User: Which surface of this site-specific integrase from Microbacterium does the antibody Fv cover?

Target sequence: MQLDRALDTYLRHVTIERGLSAHTVAAYRRDLGPYRQWLTGRGIDDSTQVTPALVTEFIAERAASDPPPAATSLARLQSSVRGCTGSSSSKASTPSTRRRT

Starting Fv: VH: QVQLVQSGAEMKKPGSSVKVSCKASGGSFSSYAMDWVRQAPGQGLEWMGGITPSLGITKYAEKFQGRLTITADRATNTAYMELSSLRFEDTAIYYCARFDYRDFYITGLKYWGQGTLVTVSS VL: DIVMTQSPLSLPVTPGEPASISCRSNQSYLDFDGIDELNWYLQRPGQSPQVLIYFVSNRYPGVPDRFSGSGSGTDFTLKISRVEAEDVGVYYCMQQHGSLLTFGPGTKVDIK

The predicted pose of the binder on its target:
């Protein structure tokens, strides 16, 4: 799926399925903005090109930024990025692409 | 400080090929895209394509598909473009350029090489 | 196919006066967050291009505040509030579609 479409589809899903407030959805968009830019800078335009290793690398680079994000902001970033890519279940025997959406 | 240094000017015959190099210093070479942009005499800028060396991802403008090959040597931090089947209209200055990836909220081609003049003449 | 146009293609200016450059795309592109991926570049005589504006209206660090960008969708504008001698050169808009880039034809700004 085209990357921008995949991110937008994920945000619509968490808005509808989890009933998140406009404020919380805006926070997720702010988390996903840097992620999208980082992926585009690596020539990634399709969500099928995203690997668990890339997600891990992005989170490590974001955590090492100056100034570093607050711990709560980093935890939210990890949740939104991994939820979007399905990487949050990568250690389980079930495929990570089997999300309820 | 990111710097991009290109190979010198080239004189070529129609139908031949040219290979232009771009050596990067000061920053991550392998992790981020390197783009190629050309400018014919008196003309505007034209994006040609790019490469992300660590991922082996290449992109080409449709116009150059089949004639343009972009490669990278990670050991020397050098990107290359090779344009084959040269024509007179391929006479141009060829630039390598790179986005600024230091800030996750900034975009745009920040770093540019000095340009390489390629002249195609009989 | 994405086609970018700029108006005017040549813009003679008097120092200290304002300048305005229009950029038009035949196709809008918004990222997932609804943001236009439109940048502006200046190429001074004999130099490589330099980025001035990203995401329509954000000045790159070190760019003077006399430069401002605006617009949305398919129509964008770069303004110089008071042209200085160092502002002479060719101005390009550029639209991003992910990692695919398209430049406008350029607007040559020159001192009368």
């Amino acid at each position: 799926m085209q990357l921008d479409r995949a991110l937008d589809t994920y945000l619509r899903h968490v808005t509808i399925e989890r009933g998140l407030s406009a404020h919380t959805v805006a926070a997720y968009r702010r988390d996903l903005g840097p992620y999208r830019q980082w992926l585009t800078g690596r020539g990634i335009d399709d969500s099928t090109q995203v690997t668990p290793a890339l997600v891990t690398e992005f989170i490590a680079e974001r955590a090492a930024s100056d100034p570093p994000p607050a711990a709560t902001s980093l935890a939210r970033l990890q949740s939104s990025v991994r939820g979007c890519t399905g990487s949050s279940s990568s250690k389980a025997s079930t495929p990570s692409t089997r999300r309820r959406t | 400080q990111v710097q991009l240094v290109q190979s010198g000017a080239e004189m070529k015959k129609p139908g031949s090929s040219v290979k232009v190099s771009c050596k990067a210093s000061g920053g991550s070479f392998s992790s981020y895209a390197m783009d190629w942009v050309r400018q014919a005499p008196g003309q505007g800028l034209e994006w040609m394509g790019g490469i992300t060396p660590s991922l082996g991802i290449t992109k080409y403008a449709e116009k150059f598909q089949g004639r343009l090959t972009i490669t990278a040597d990670r050991a020397t931090n050098t990107a290359y473009m090779e344009l084959s089947s040269l024509r007179f209209e391929d006479t141009a200055i060829y630039y390598c350029a790179r986005f600024d990836y230091r800030d996750f909220y900034i975009t745009g081609l920040k770093y540019w090489g000095q340009g390489t003049l390629v002249t195609v003449s009989s | 196919d994405i086609v970018m146009t700029q108006s005017p293609l040549s813009l003679p200016v008097t120092p200290g006066e304002p300048a305005s450059i229009s950029c038009r795309s035949n196709q809008s592109y918004l990222d997932f967050d609804g943001i236009d991926e439109l940048n502006w570049y200046l190429q001074r005589p004999g130099q490589s291009p330099q980025v001035l504006i990203y995401f329509v209206s954000n000045r790159y660090p070190g760019v003077p505040d006399r430069f401002s960008g605006s617009g949305s969708g398919t129509d964008f504008t770069l303004k110089i509030s008071r042209v200085e001698a160092e502002d002479v050169g060719v101005y390009y808009c550029m639209q991003q579609h992910g990692s695919l880039l398209t430049f406008g034809p350029g607007t040559k700004v020159d001192i009368k």

Reply: Mostly helices, plus the loop around G43 to D45. VL F32 lies against L7, L11 and L32, VH F104 nestles among P34, W38, F58, E61 and R62, and several CDRs surround G41 to D45. Binder residues carry VH or VL, unprefixed ones are the target's, and numbering is sequential along each chain. All structures and outcomes here are computed, with no experimental check.

User: Taking that Fv as the incumbent, what does VH Y32D + VH Y101N + VL D33W do?

Reply: This variant is a much poorer predicted binder. Originally, VH Y32 hydrogen-bonds to E61, VH Y101 to the G41 backbone, and VL D33 pairs with R29. The variant has no reliable placement, so the cause is unclear.

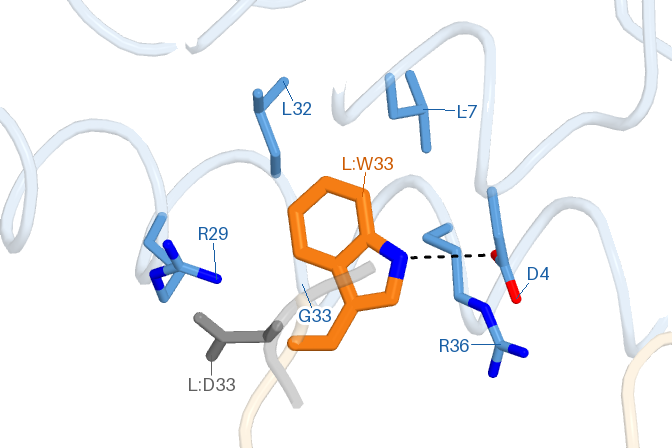
VL D33W near R29 and R36, with the old side chain gray, the new one orange and target residues blue. The close-ups each come from a single predicted structure, whose polar contacts are dashed; the discussion ignores those that don't recur across predictions.

User: And VH S31G + VH L55Y + VL D33E?

Reply: The calculation disfavors it. Glutamate keeps the charge that faces R29, while tyrosine might crowd I44 and L54, where VH L55 rests. With the docking uncertain, that remains a guess.

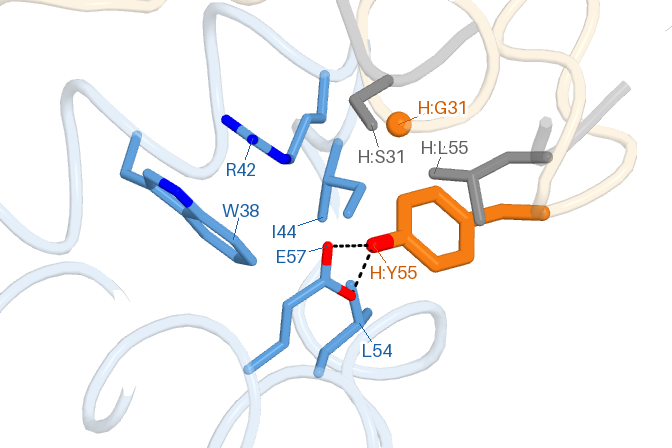
VH L55Y and VH S31G beside R42, I44 and L54.

User: How does VH K59R + VL Y29Q fare?

Reply: It is strongly disfavored. In the incumbent, VH K59 forms a salt bridge with D45, and VL Y29 hydrogen-bonds to Q2 and D4. Both replacements could make similar bonds in principle, but no trustworthy pose emerges.

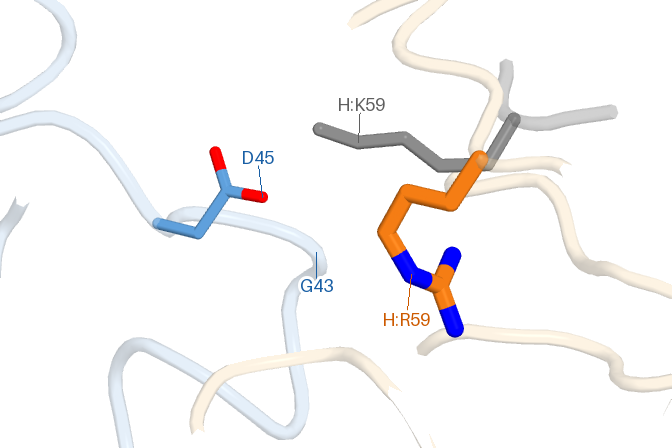
VH K59R with G43 and D45.

User: What about VH Y32L + VH I57P + VL D33F?

Reply: The result is a far poorer predicted binder, with no dependable structure, so the starting Fv stays. Leucine cannot hydrogen-bond to E61, phenylalanine cannot form the R29 salt bridge, and proline may distort CDR-H2. Any of these could contribute.

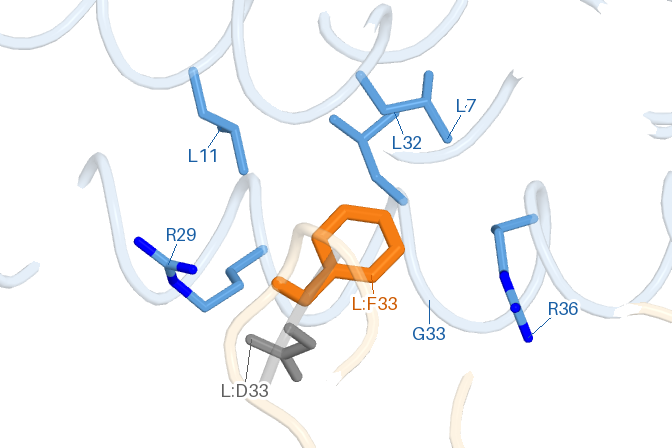
VL D33F near R29, L32 and R36.

User: What comes of VH S31K + VL E37Y + VL S99T?

Reply: This is a better predicted binder and becomes the incumbent. In CDR-H1, VH K31 trades a backbone hydrogen bond to R42 for salt bridges with E57 and E61, despite R42's nearby positive charge. VL Y37 gives up a salt bridge with R36 to lie against Q37. In CDR-L3, VL T99 still hydrogen-bonds to D45 and, with its extra methyl, also meets T40 and G43. Charge pairing and closer packing may both help.

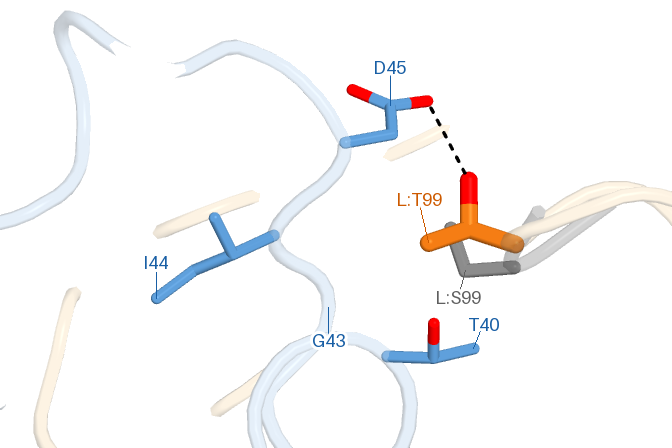
VL S99T among T40, G43 and D45.

User: And VH F104L + VL Y37F?

Reply: The prediction is about level, so the incumbent stays. At VH 104, in CDR-H3, leucine keeps P34 and W38 and adds Q37, but loses F58, E61 and R62. VL F37 shifts from Q37 to R36. A smaller hydrophobic residue seems tolerable at VH 104, perhaps helped by new hydrogen bonds elsewhere.

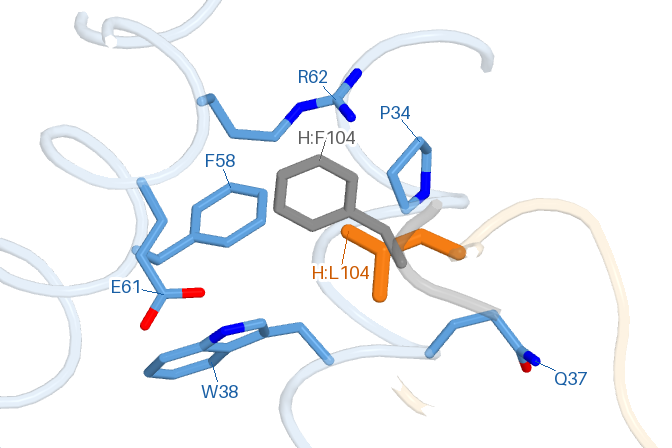
VH F104L near P34, W38 and F58.

User: How about VH K31Q + VH I57H + VL T99K?

Reply: The calculation strongly disfavors it. Glutamine removes the charge facing E57 and E61, histidine replaces an isoleucine resting on Q49, and lysine may be too long for threonine's niche by D45. Without a reliable pose, these are only possibilities.

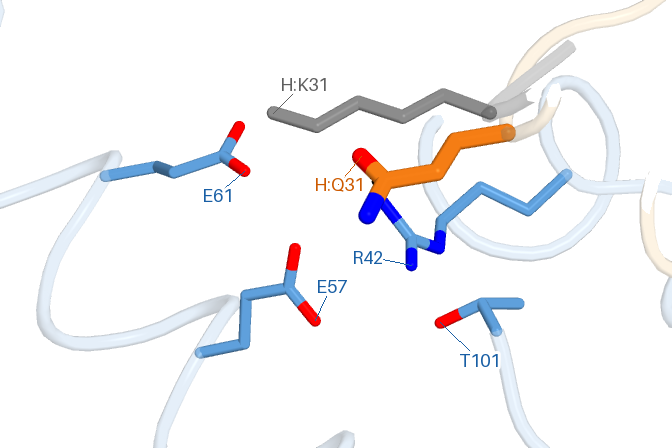
VH K31Q with R42, E57 and E61.

User: What does VH I57T + VH F104Q give?

Reply: A much poorer predicted binder. VH Q104 makes a backbone hydrogen bond to Q37 but abandons the patch around P34, W38 and F58, while VH T57 only grazes Q49. Since leucine is tolerated at VH 104, polarity is a plausible problem, though VH I57T may share the blame.

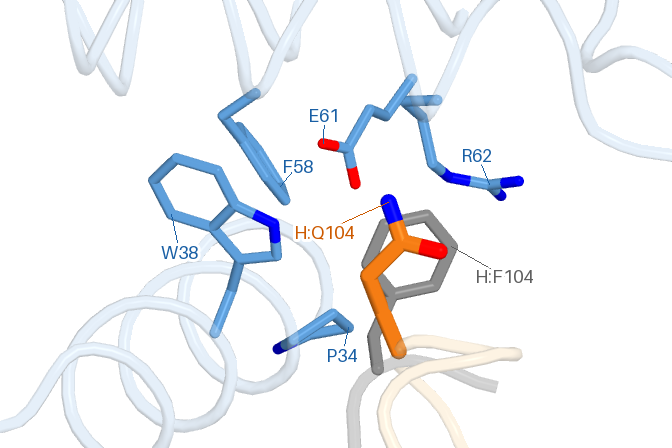
VH F104Q beside P34, W38 and F58.

User: And VH A33M + VL L100R?

Reply: The calculation favors this pair, making it the new incumbent. VH M33 keeps alanine's backbone-to-backbone hydrogen bond with G41 and extends onto G43, where glycine leaves room for a longer side chain. VL Y37 also gains a hydrogen bond to Q37. VL 100 has no lasting contact before or after, though an indirect contribution is possible.

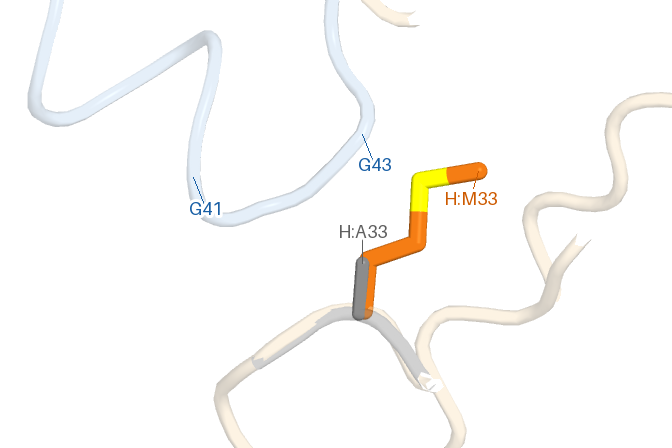
VH A33M next to G41 and G43.

User: How does VH Y32N + VL F32M + VL Y37W compare?

Reply: It is a poorer predicted binder. In CDR-L1, VL F32 spans L7, D8, L11, R29 and L32, whereas methionine packs only against L7 and L32, keeping the backbone bond to R29. VL W37 spreads over R36, Q37 and T40 but loses the Q37 hydrogen bond. VH 32 stays marginal. A less filled leucine patch may be the cost.

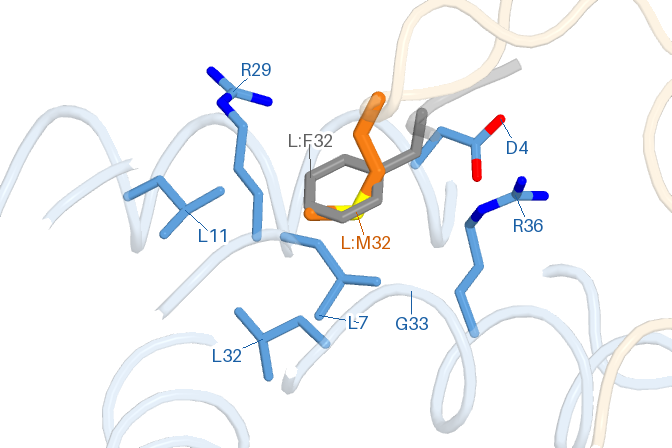
VL F32M among L7, L11 and L32.

User: What about VH K31S + VL F32L + VL Y37P?

Reply: This variant is disfavored. Serine surrenders the salt bridges with E57 and E61, VL L32 reaches just L7 and R36, and proline hardly meets Q37. New contacts from VL Y29 to R36 apparently fail to compensate.

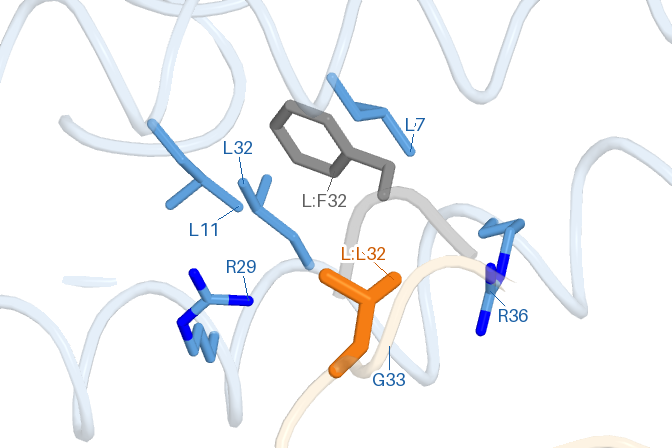
VL F32L near L7 and R36, with the old binder superposed on the new pose.

User: And VH Y32F + VL F32P + VL Y37I?

Reply: It comes out a far poorer predicted binder. VH F32 gains packing on R42, but VL P32, though still bonded to R29 through its backbone, loses D8, L11 and L32. VL I37 only brushes Q37. Removing both VL aromatic rings plausibly outweighs the gain.

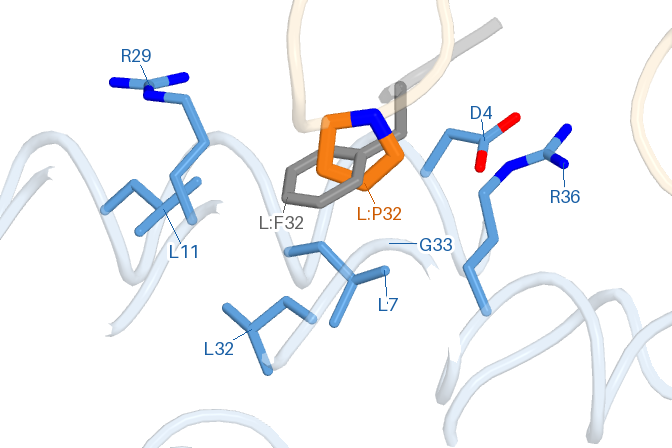
VL F32P with L7, L11, R29 and R36.

User: What happens with VH D103N + VL L30V + VL H97D?

Reply: The calculation is essentially indifferent, and the incumbent remains. None of these positions contacts the target consistently, before or after, which fits that result. VL T99 adds a backbone hydrogen bond to D45 without evident benefit.

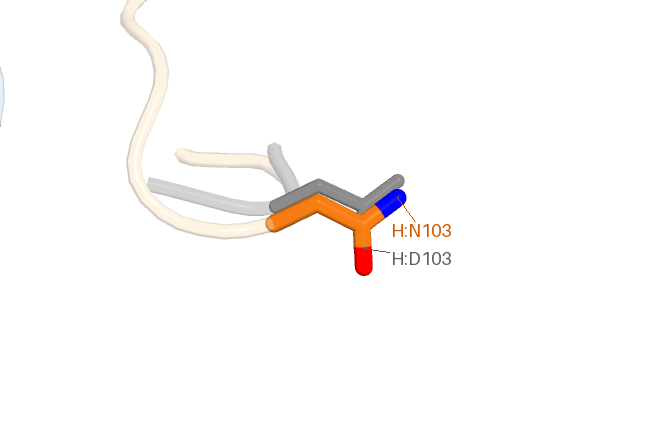
VH D103N, with no target residue close enough to draw.

User: And VH Y101F + VH I106L + VL D33Y?

Reply: Predicted binding is about unchanged, so none is carried forward. VH F101 rests on W38 as tyrosine does. VH L106 keeps T40 and G41 and adds a backbone hydrogen bond to Q37. VL 33 goes from skimming G33 and Q37 to lying against L7, R29 and L32. An aromatic can therefore fit there, but extra contacts need not bring a gain.

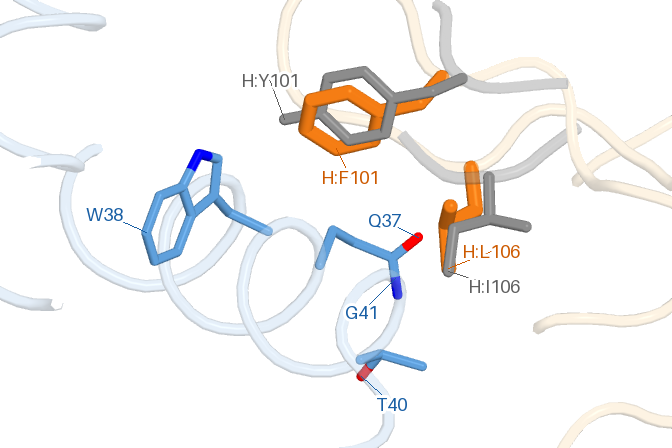
VH I106L and VH Y101F near W38, T40 and G41.

User: How does VH Y32H + VH D100G + VH D103N do?

Reply: It is favored and takes over as incumbent, although the contacts do not explain why. VH H32, like tyrosine, only grazes G41 and R42, and the other positions make no lasting contact. Elsewhere, VH Y105 gains G33 and VL T99 a backbone bond to D45, while VH K31 loses its E61 salt bridge but also its closeness to R42. Removing acidic residues or freeing CDR-H3 with glycine might help.

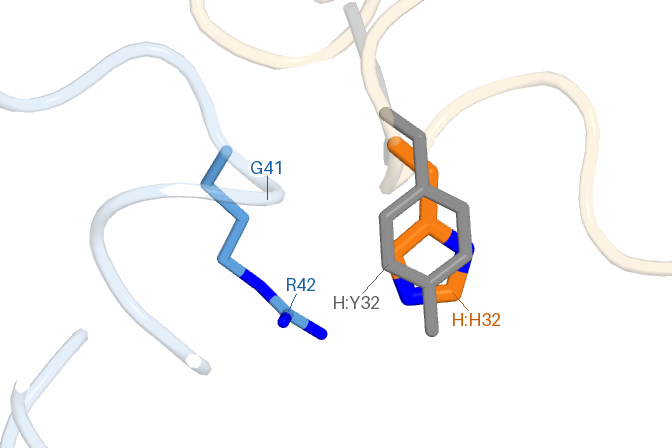
VH Y32H beside G41 and R42.

User: What about VH N103I + VL F32L?

Reply: That gives a poorer predicted binder. VL L32 holds L7 and L32 but loses D8, L11 and R29, including the backbone bond. VH 103 remains out of steady contact, so the lost ring is the likelier cause, though it is not tested alone.

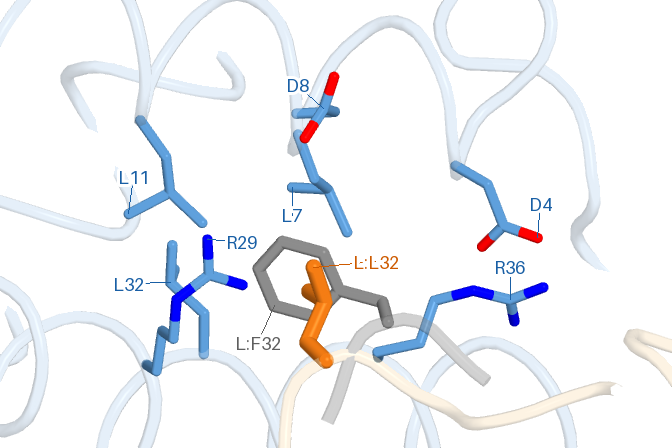
VL F32L among L7, D8, L11, R29 and L32.

User: Which design is best overall?

Reply: The incumbent carrying VH S31K + VH Y32H + VH A33M + VH D100G + VH D103N + VL E37Y + VL S99T + VL L100R. It is a far better predicted binder than the starting Fv, with a confidently modelled interface.

Final Fv: VH: QVQLVQSGAEMKKPGSSVKVSCKASGGSFSKHMMDWVRQAPGQGLEWMGGITPSLGITKYAEKFQGRLTITADRATNTAYMELSSLRFEDTAIYYCARFGYRNFYITGLKYWGQGTLVTVSS VL: DIVMTQSPLSLPVTPGEPASISCRSNQSYLDFDGIDYLNWYLQRPGQSPQVLIYFVSNRYPGVPDRFSGSGSGTDFTLKISRVEAEDVGVYYCMQQHGTRLTFGPGTKVDIK

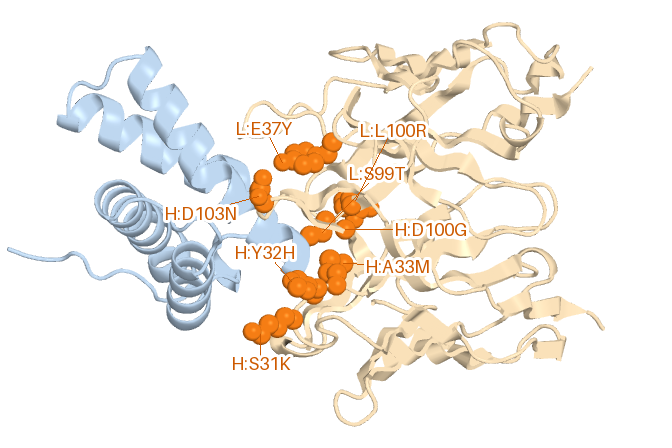
The whole final complex, with the target pale blue, the binder pale orange and side chains that differ from the start as orange spheres.

User: So what does this target want from a binder?

Reply: Mutations always come in groups here, so individual preferences are inferred. The predictions favor covering two hydrophobic patches: phenylalanine at VL 32 over L7, L11 and L32, and phenylalanine or possibly leucine at VH 104 against P34 and W38.

Along T40 to D45, they favor methionine at VH 33, threonine at VL 99 and hydrophobic residues at VH 55, 57 and 106, with VH T52 hydrogen-bonding to the R42 backbone. Lysines at VH 31 and VH 59 complement E57 and D45. Tyrosine at VL 37 suits Q37, with phenylalanine tolerated.

Avoid shrinking VL F32, making VH 104 polar or removing the charge at VH 31, since every variant that does so is disfavored, as is each one that puts proline in a CDR.